Q: The target is a DUF2693 domain-containing protein from Bacteroidales: MKKQVTVTKENREFLEKAFKVSSVMIWKALTFESDTDLARRIRKLAVERGGIEMCFCPVLETMHDSDGYMRQYLPNGVMLEFNKNDGNGSVFFKGKEVRHYDQVMVSEIKFIQGWAMTLK

The starting antibody Fv is: VH: EVQLVESGGGLVQPGRSLRLSCTASGFTLSKYQMSWVRQAPGKGLEWVAEITRSKRNAHTEYAESVKGRFTISRDDSKSIVYLQMNSLRTEDTALYYCTRATISYVRDDGYPGFSMDVWGKGTTVTVSS VL: DIQMTQSPSSVSASVGDRVTITCRASQSIYYYLNWYQQKPGKAPKLLIYAADRLASGVPSRFSGSGSGTDFTLTISSLQPEDFASYFCQQDLDLSWTFGGGTKVEME

Backbone model:
Amino acid sequence: MKKQVTVTKENREFLEKAFKVSSVMIWKALTFESDTDLARRIRKLAVERGGIEMCFCPVLETMHDSDGYMRQYLPNGVMLEFNKNDGNGSVFFKGKEVRHYDQVMVSEIKFIQGWAMTLK
Amino acid sequence: EVQLVESGGGLVQPGRSLRLSCTASGFTLSKYQMSWVRQAPGKGLEWVAEITRSKRNAHTEYAESVKGRFTISRDDSKSIVYLQMNSLRTEDTALYYCTRATISYVRDDGYPGFSMDVWGKGTTVTVSS
Amino acid sequence: DIQMTQSPSSVSASVGDRVTITCRASQSIYYYLNWYQQKPGKAPKLLIYAADRLASGVPSRFSGSGSGTDFTLTISSLQPEDFASYFCQQDLDLSWTFGGGTKVEME
């Protein structure tokens, strides 16, 4: 599981201006790829502005690619299913499709994983 | 124009059954998650049930107050959502709204959530001796 | 179930007033919170989603804030059409819940 602080695009741009650093530096701070004093300050301000620290499975680490689908089994019994042909995603819990997403971008998968991990 | 029109409400005695219908127009019902929300006279809103947009293994969820008595279903070919209400009690007296749920994106990086973006005008159910 | 506690239950206000309504969740719901407006005799209408995003067509005098457990709806300058009831609702789990509502009424 990897940690990161999730923020809106507006707040990411705010952090870039507030700390006068590049988008790459913000990304490294928010994804815990950097743990300098500056990176910790960036994460702190991000949380103060509504950013949320979440633990995610790496996007492709445990996914199975078969029959035109990518599937991932999460520790809480959720199964994620992404259709590579149409870009749609589904969240299954206890054998039922509890959520469906049209045209999921790769950058959105981590947020779907985050919500899915909240299911009990 | 996107519309939800509820029907099937009325006056019934406790212990009886009633089936509500929600007719959808102006959108493709099969693409949306649907819910029922009720409001007792002079009271707040209470979510009652939902049904997901899945052809394979759709999920239904119920409020504890109606679990085991109410059944939500959908017929996408007719663009209708149903609420079967069995073993009705006086506390089920309410205005019943049909709602359409949609994904609430924060366009750039937000968590996908759901909100009820379309509501019908409701149909009244009165459960009284 | 996630309990949603809304306060105050009612507020008397005049046109032009700043009105603030609060909503508290029994556990963290991150920003999975919606606000609805209901005028007398009408169906509810989505006002704010994801805690702070205005729904289409909602005037900018409405704003939402908060995350986690504590949330606020603010009307910066009350207009005659804003006298209504307001409800928060969490969409984090599969079993959605509403707050008890806040009635905003004319002084």

A: All structures and binding outcomes here are computed, and none has been measured in an experiment.

Q: With each chain numbered sequentially, what does heavy Phe114Met do?

A: Predicted affinity falls sharply. In the parent sequence, this CDR-H3 ring rests against target Arg99, whereas the mutant cannot be placed reliably on the target. A flexible methionine may be a poor substitute for that flat surface here.

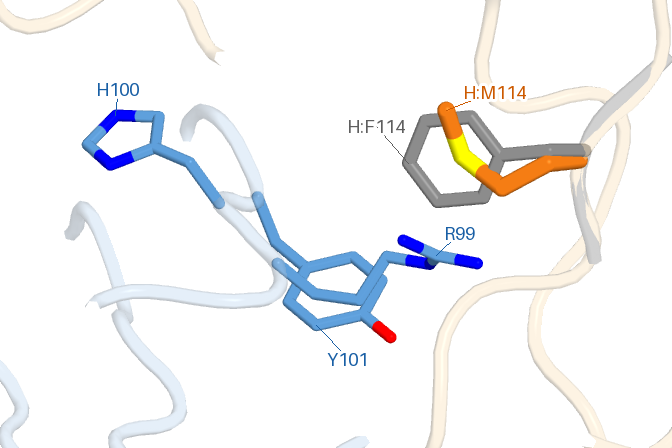
Heavy Phe114Met is overlaid on the parent pose near target Arg99, His100 and Tyr101, with the old side chain gray, the new one orange and target residues blue. The close-ups each come from a single predicted structure, whose polar contacts are dashed; a bond that most other predictions lack is treated as absent in the text.

Q: What about heavy Asn57Asp with heavy Asp108Tyr?

A: The pair is expected to hurt badly. Heavy Asn57 in CDR-H2 lies against target Lys96 and forms a backbone hydrogen bond with target Glu97, while heavy Asp108 only grazes target Lys9. The mutant has no dependable binding mode, and neither change can be blamed alone.

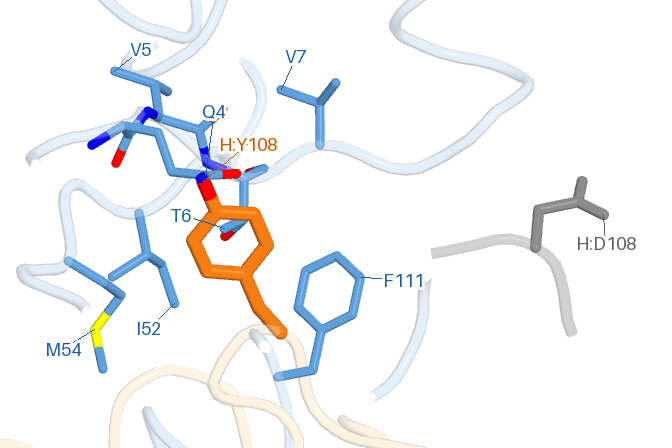
Heavy Asp108Tyr is overlaid on the parent pose, with target residues including Ile52, Met54 and Phe111.

Q: How does heavy Tyr111Arg fare?

A: Computed binding goes down steeply, so the starting design remains the parent sequence. The tyrosine meets target Phe111, and with arginine no convincing complex emerges. Losing an aromatic contact may be costly in this setting.

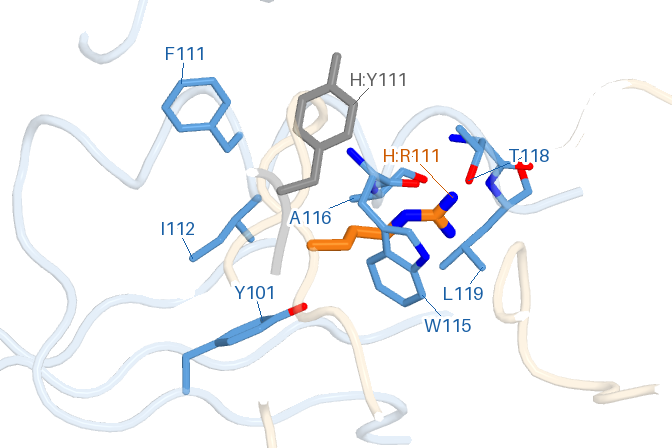
Heavy Tyr111Arg is superimposed on the parent pose, with target residues including Tyr101, Phe111 and Trp115.

Q: And heavy Tyr105Arg with light Arg53Asn?

A: Predicted affinity rises, and this mutant becomes the parent sequence. Heavy Tyr105 only brushes target Tyr101 and Asp102, but arginine hydrogen-bonds to the backbone of target Asp102 and forms a salt bridge with target Glu108. Its length and positive charge appear to suit this acidic patch. Light position 53 has no stable contact before or after, so the heavy change is the likelier cause, though this mutant does not separate them.

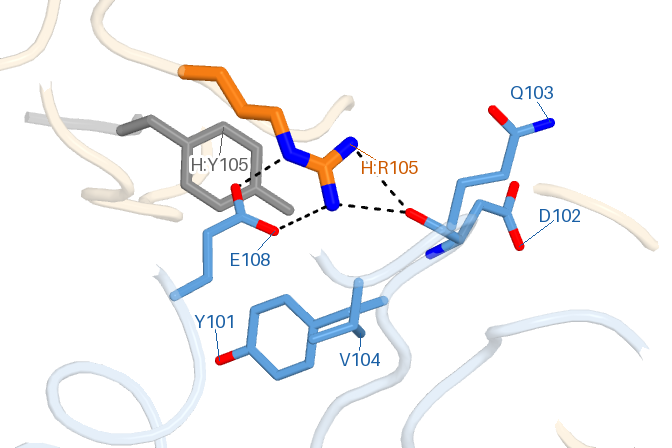
Heavy Tyr105Arg is shown with target Tyr101, Asp102, Gln103, Val104 and Glu108.

Q: What happens with light Tyr30Phe and light Trp96Glu?

A: Together they are expected to reduce affinity. Light Phe30 still touches target Ile52 but loses the tyrosine's contacts with target Gly50 and Gly51. Light Trp96 hardly reaches target Arg99, whereas the glutamate forms a salt bridge to it, as light Asp91 now does too. Those charge pairs may not repay the loss of a large aromatic side chain, but the two changes cannot be disentangled.

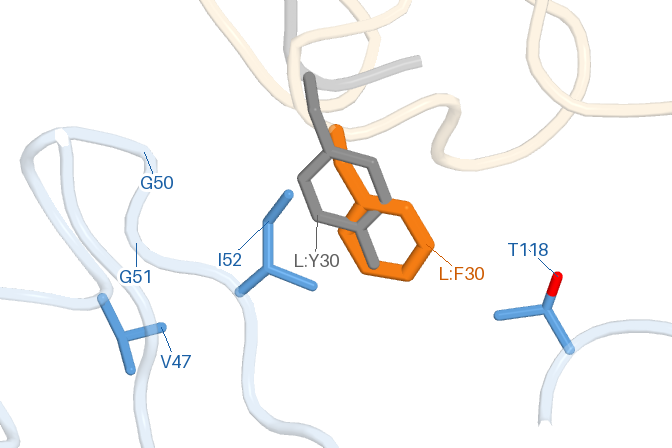
Light Tyr30Phe appears with target Val47, Gly50, Gly51, Ile52 and Thr118.

Q: What does light Tyr30Gln do by itself?

A: Computed binding stays about level, and the parent sequence is retained. Glutamine gives up the contacts with target Gly50, Gly51 and Ile52 and finds no lasting replacement, which suggests that this CDR-L1 ring contributes little in the current pose.

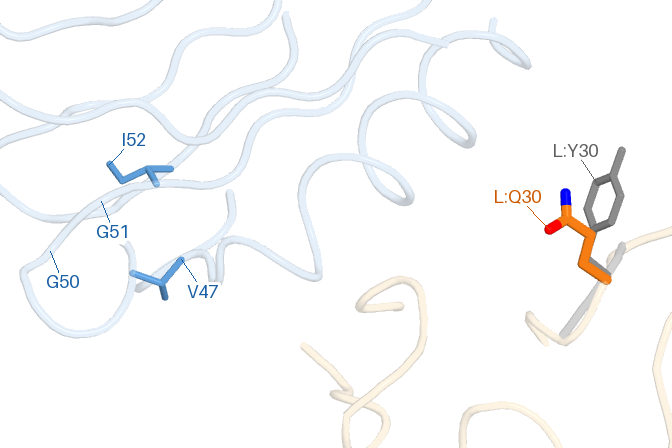
Light Tyr30Gln is shown with target Val47, Gly50, Gly51 and Ile52.

Q: How about heavy Arg53Lys?

A: It is expected to hurt and is not kept. Both side chains sit against target His100 and form a salt bridge with target Asp102, so the local contacts do not explain the drop. Elsewhere, light Tyr30 loses target Gly50 and Gly51, but the previous mutant tolerates that loss.

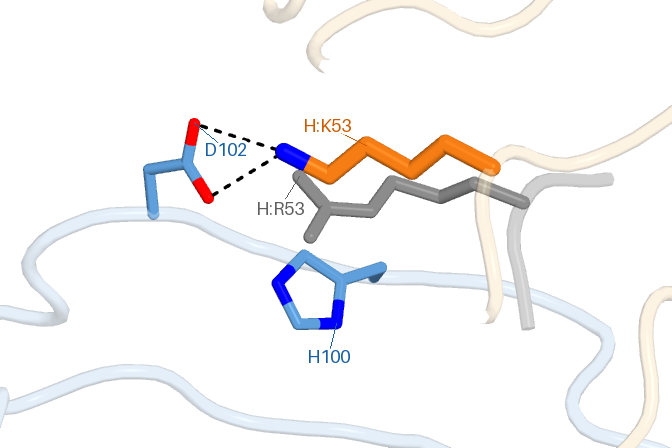
Heavy Arg53Lys is drawn beside target His100 and Asp102.

Q: What comes of combining heavy Tyr111Arg and heavy Phe114Ser?

A: Computed binding goes up, and both changes enter the parent sequence. Heavy Tyr111 by now has no persistent contact, whereas arginine lies against target Ile52 and Phe111. Heavy Ser114 merely skims target Arg99, where phenylalanine meets both target Arg99 and Tyr101.

The pose also shifts. Heavy Arg53 moves its salt bridge from target Asp102 to Glu97, and target Arg99 loses its polar bonds to heavy Gln33 and Glu50 while gaining contact with heavy Ile103. Since heavy Tyr111Arg alone fares poorly in the starting design, its effect seems to depend on context, perhaps on the smaller serine or on heavy Arg105.

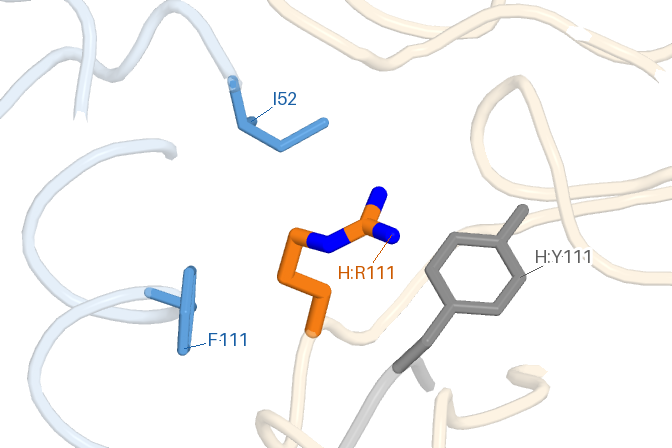
Heavy Tyr111Arg is shown with target Ile52 and Phe111.

Q: From there, what does heavy Arg111Leu do?

A: Predicted affinity falls, so arginine stays. Leucine contacts target Tyr101, Glu108, Phe111 and Ile112, but not Ile52. Meanwhile heavy Arg53 loses its salt bridge to target Glu97, and heavy Pro112 comes away from target Tyr101. The new packing may come at the expense of other interactions.

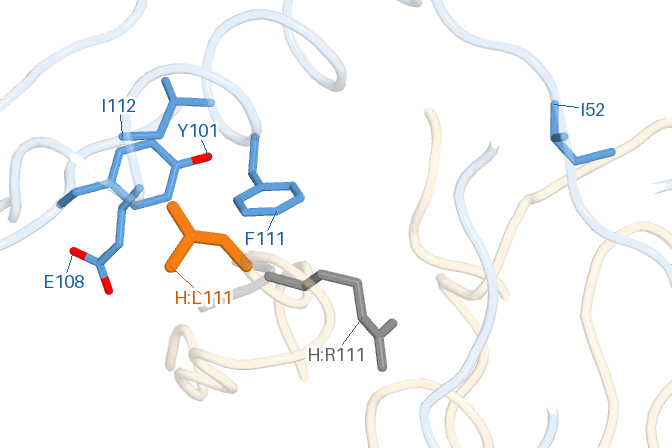
Heavy Arg111Leu appears among target Ile52, Tyr101, Glu108, Phe111 and Ile112.

Q: And heavy Arg105Tyr, which restores the starting residue?

A: This is expected to reduce affinity greatly. Arginine holds the backbone of target Asp102 and the carboxylate of target Glu108, and with tyrosine the antibody has no trustworthy placement. This single change supports the inference that heavy Arg105 drives the earlier paired gain.

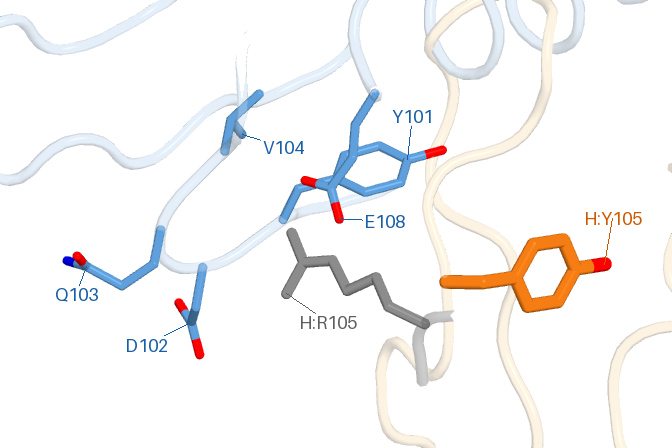
Heavy Arg105Tyr is overlaid on the parent pose, with target residues including Asp102, Gln103 and Glu108.

Q: What about heavy Arg53Ser with heavy Ile103Thr?

A: Computed binding goes far down. In the parent sequence, heavy Arg53 pairs with target Glu97 and hydrogen-bonds to target His100, while heavy Ile103 leans on target Arg99 and Tyr101. Serine lacks the reach and charge, and threonine is less hydrophobic. Either could matter, but the mutant's pose is too uncertain to interpret.

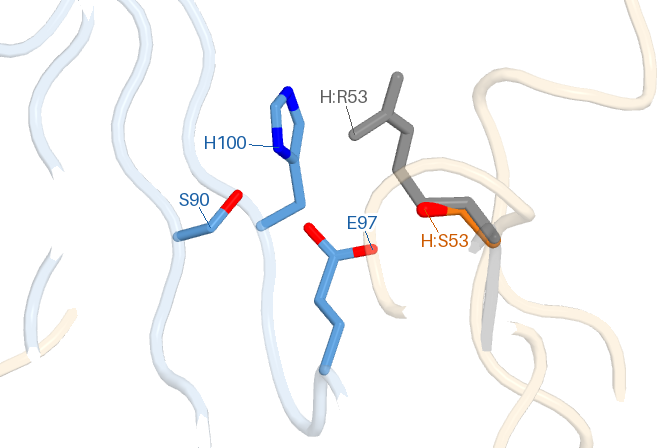
Heavy Arg53Ser is superimposed on the parent pose near target Ser90, Glu97 and His100.

Q: How do heavy Gly110Ile and light Tyr30His fare together?

A: Predicted affinity falls a long way, and neither is kept. Heavy Ile110 reaches target Ser107, where glycine only grazes target Glu108 and Phe111. In the shifted pose, light Tyr30 nestles against target Lys3, Glu53, Met54 and Cys55, but histidine meets only target Ile52. Light Ser28 and Ser67 lose their hydrogen bonds to target Glu53, and heavy Arg111 leaves target Ile52. The tyrosine may matter more in this pose, or replacing glycine may strain CDR-H3.

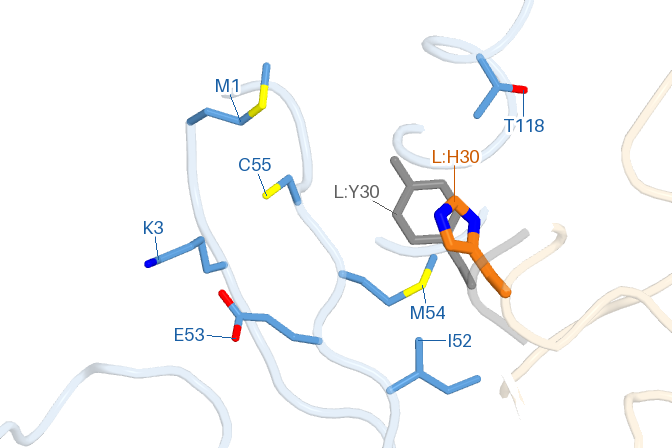
Light Tyr30His is shown with target residues including Lys3, Ile52, Glu53, Met54 and Cys55.

Q: What does heavy Pro112Ile do?

A: It is expected to enhance affinity and joins the parent sequence. Proline contacts target Tyr101 and Phe111, while isoleucine contacts target Tyr101 and Glu108. Heavy Arg107 gains a salt bridge to target Glu108, and heavy Arg105 trades some packing there for a hydrogen bond to the backbone of target Gln103. Removing proline's constraint may let the loop fit the acidic patch more closely.

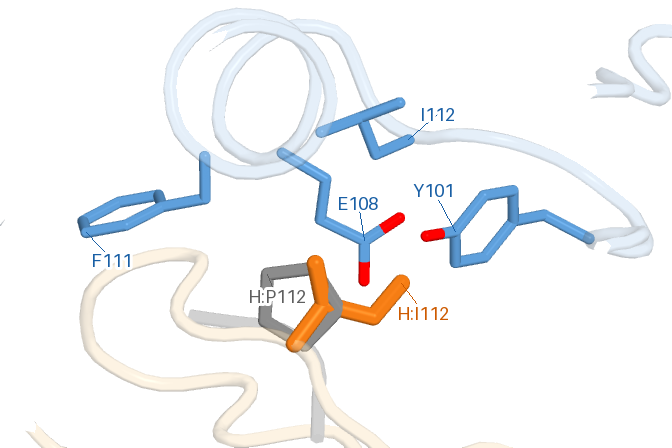
Heavy Pro112Ile is drawn with target Tyr101, Glu108, Phe111 and Ile112.

Q: And heavy Arg56Glu with heavy Ile103Thr?

A: Computed binding goes down. Heavy Arg56 forms a salt bridge with target Glu81 and rests on target Phe92 and Glu97, whereas glutamate makes no lasting contact, plausibly through charge repulsion. Heavy Thr103 keeps target Tyr101 but loses target Arg99. Heavy Asn57 also lets go of target Lys96 and Glu97, and heavy Arg107 of target Glu108. Each change's share is unknown.

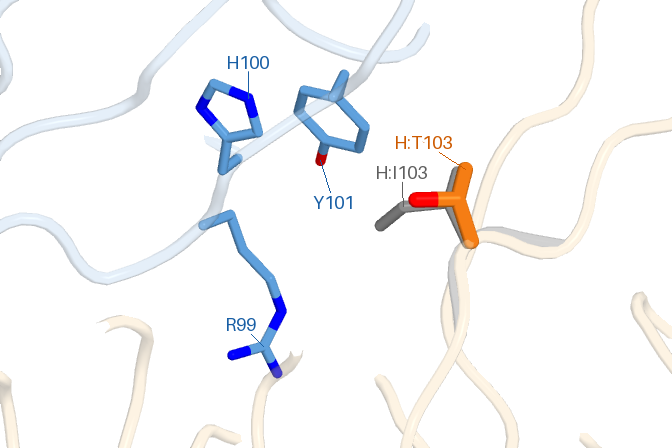
Heavy Ile103Thr appears beside target Arg99, His100 and Tyr101.

Q: Which design ranks highest overall?

A: It carries heavy Tyr105Arg, Tyr111Arg, Pro112Ile and Phe114Ser, plus light Arg53Asn. Its predicted affinity is far above that of the starting design, and its interface is modelled with confidence.

Its sequence is: VH: EVQLVESGGGLVQPGRSLRLSCTASGFTLSKYQMSWVRQAPGKGLEWVAEITRSKRNAHTEYAESVKGRFTISRDDSKSIVYLQMNSLRTEDTALYYCTRATISRVRDDGRIGSSMDVWGKGTTVTVSS VL: DIQMTQSPSSVSASVGDRVTITCRASQSIYYYLNWYQQKPGKAPKLLIYAADNLASGVPSRFSGSGSGTDFTLTISSLQPEDFASYFCQQDLDLSWTFGGGTKVEME

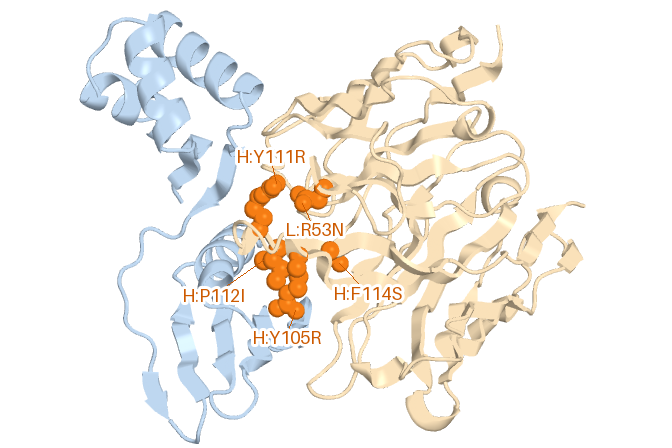
The whole complex shows the target in pale blue and the antibody in pale orange, with side chains that differ from the start as orange spheres.

Q: What does this target want from a binder?

A: The predictions favor arginines facing its acidic residues. The clearest case is heavy Arg105, which engages target Glu108 alongside heavy Arg107. In CDR-H2, heavy Arg53 and Arg56 pair with target Glu97 and Glu81, while heavy Thr52 and Asn57 hold the backbone of the target strand at Glu97.

They also favor nonpolar surface against the target's aromatic residues: heavy Ile103 and Ile112 on target Tyr101, the long side chain of heavy Arg111 spanning target Phe111 and Ile52, and light Tyr32 and Leu94 on target Trp115. Light Tyr30 covers the target strand around Met54 in the final pose, though it seems dispensable in the earlier one.

The predictions disfavor tyrosine at heavy 105, lysine at heavy 53 and leucine at heavy 111. Acidic residues at heavy 56 or 57 and threonine at heavy 103 also look unfavorable, though only paired changes support this. Heavy 111 and 114 are best judged together and in context, since single changes there fare poorly in the starting design, while arginine with serine is favored in a design that already has heavy Arg105.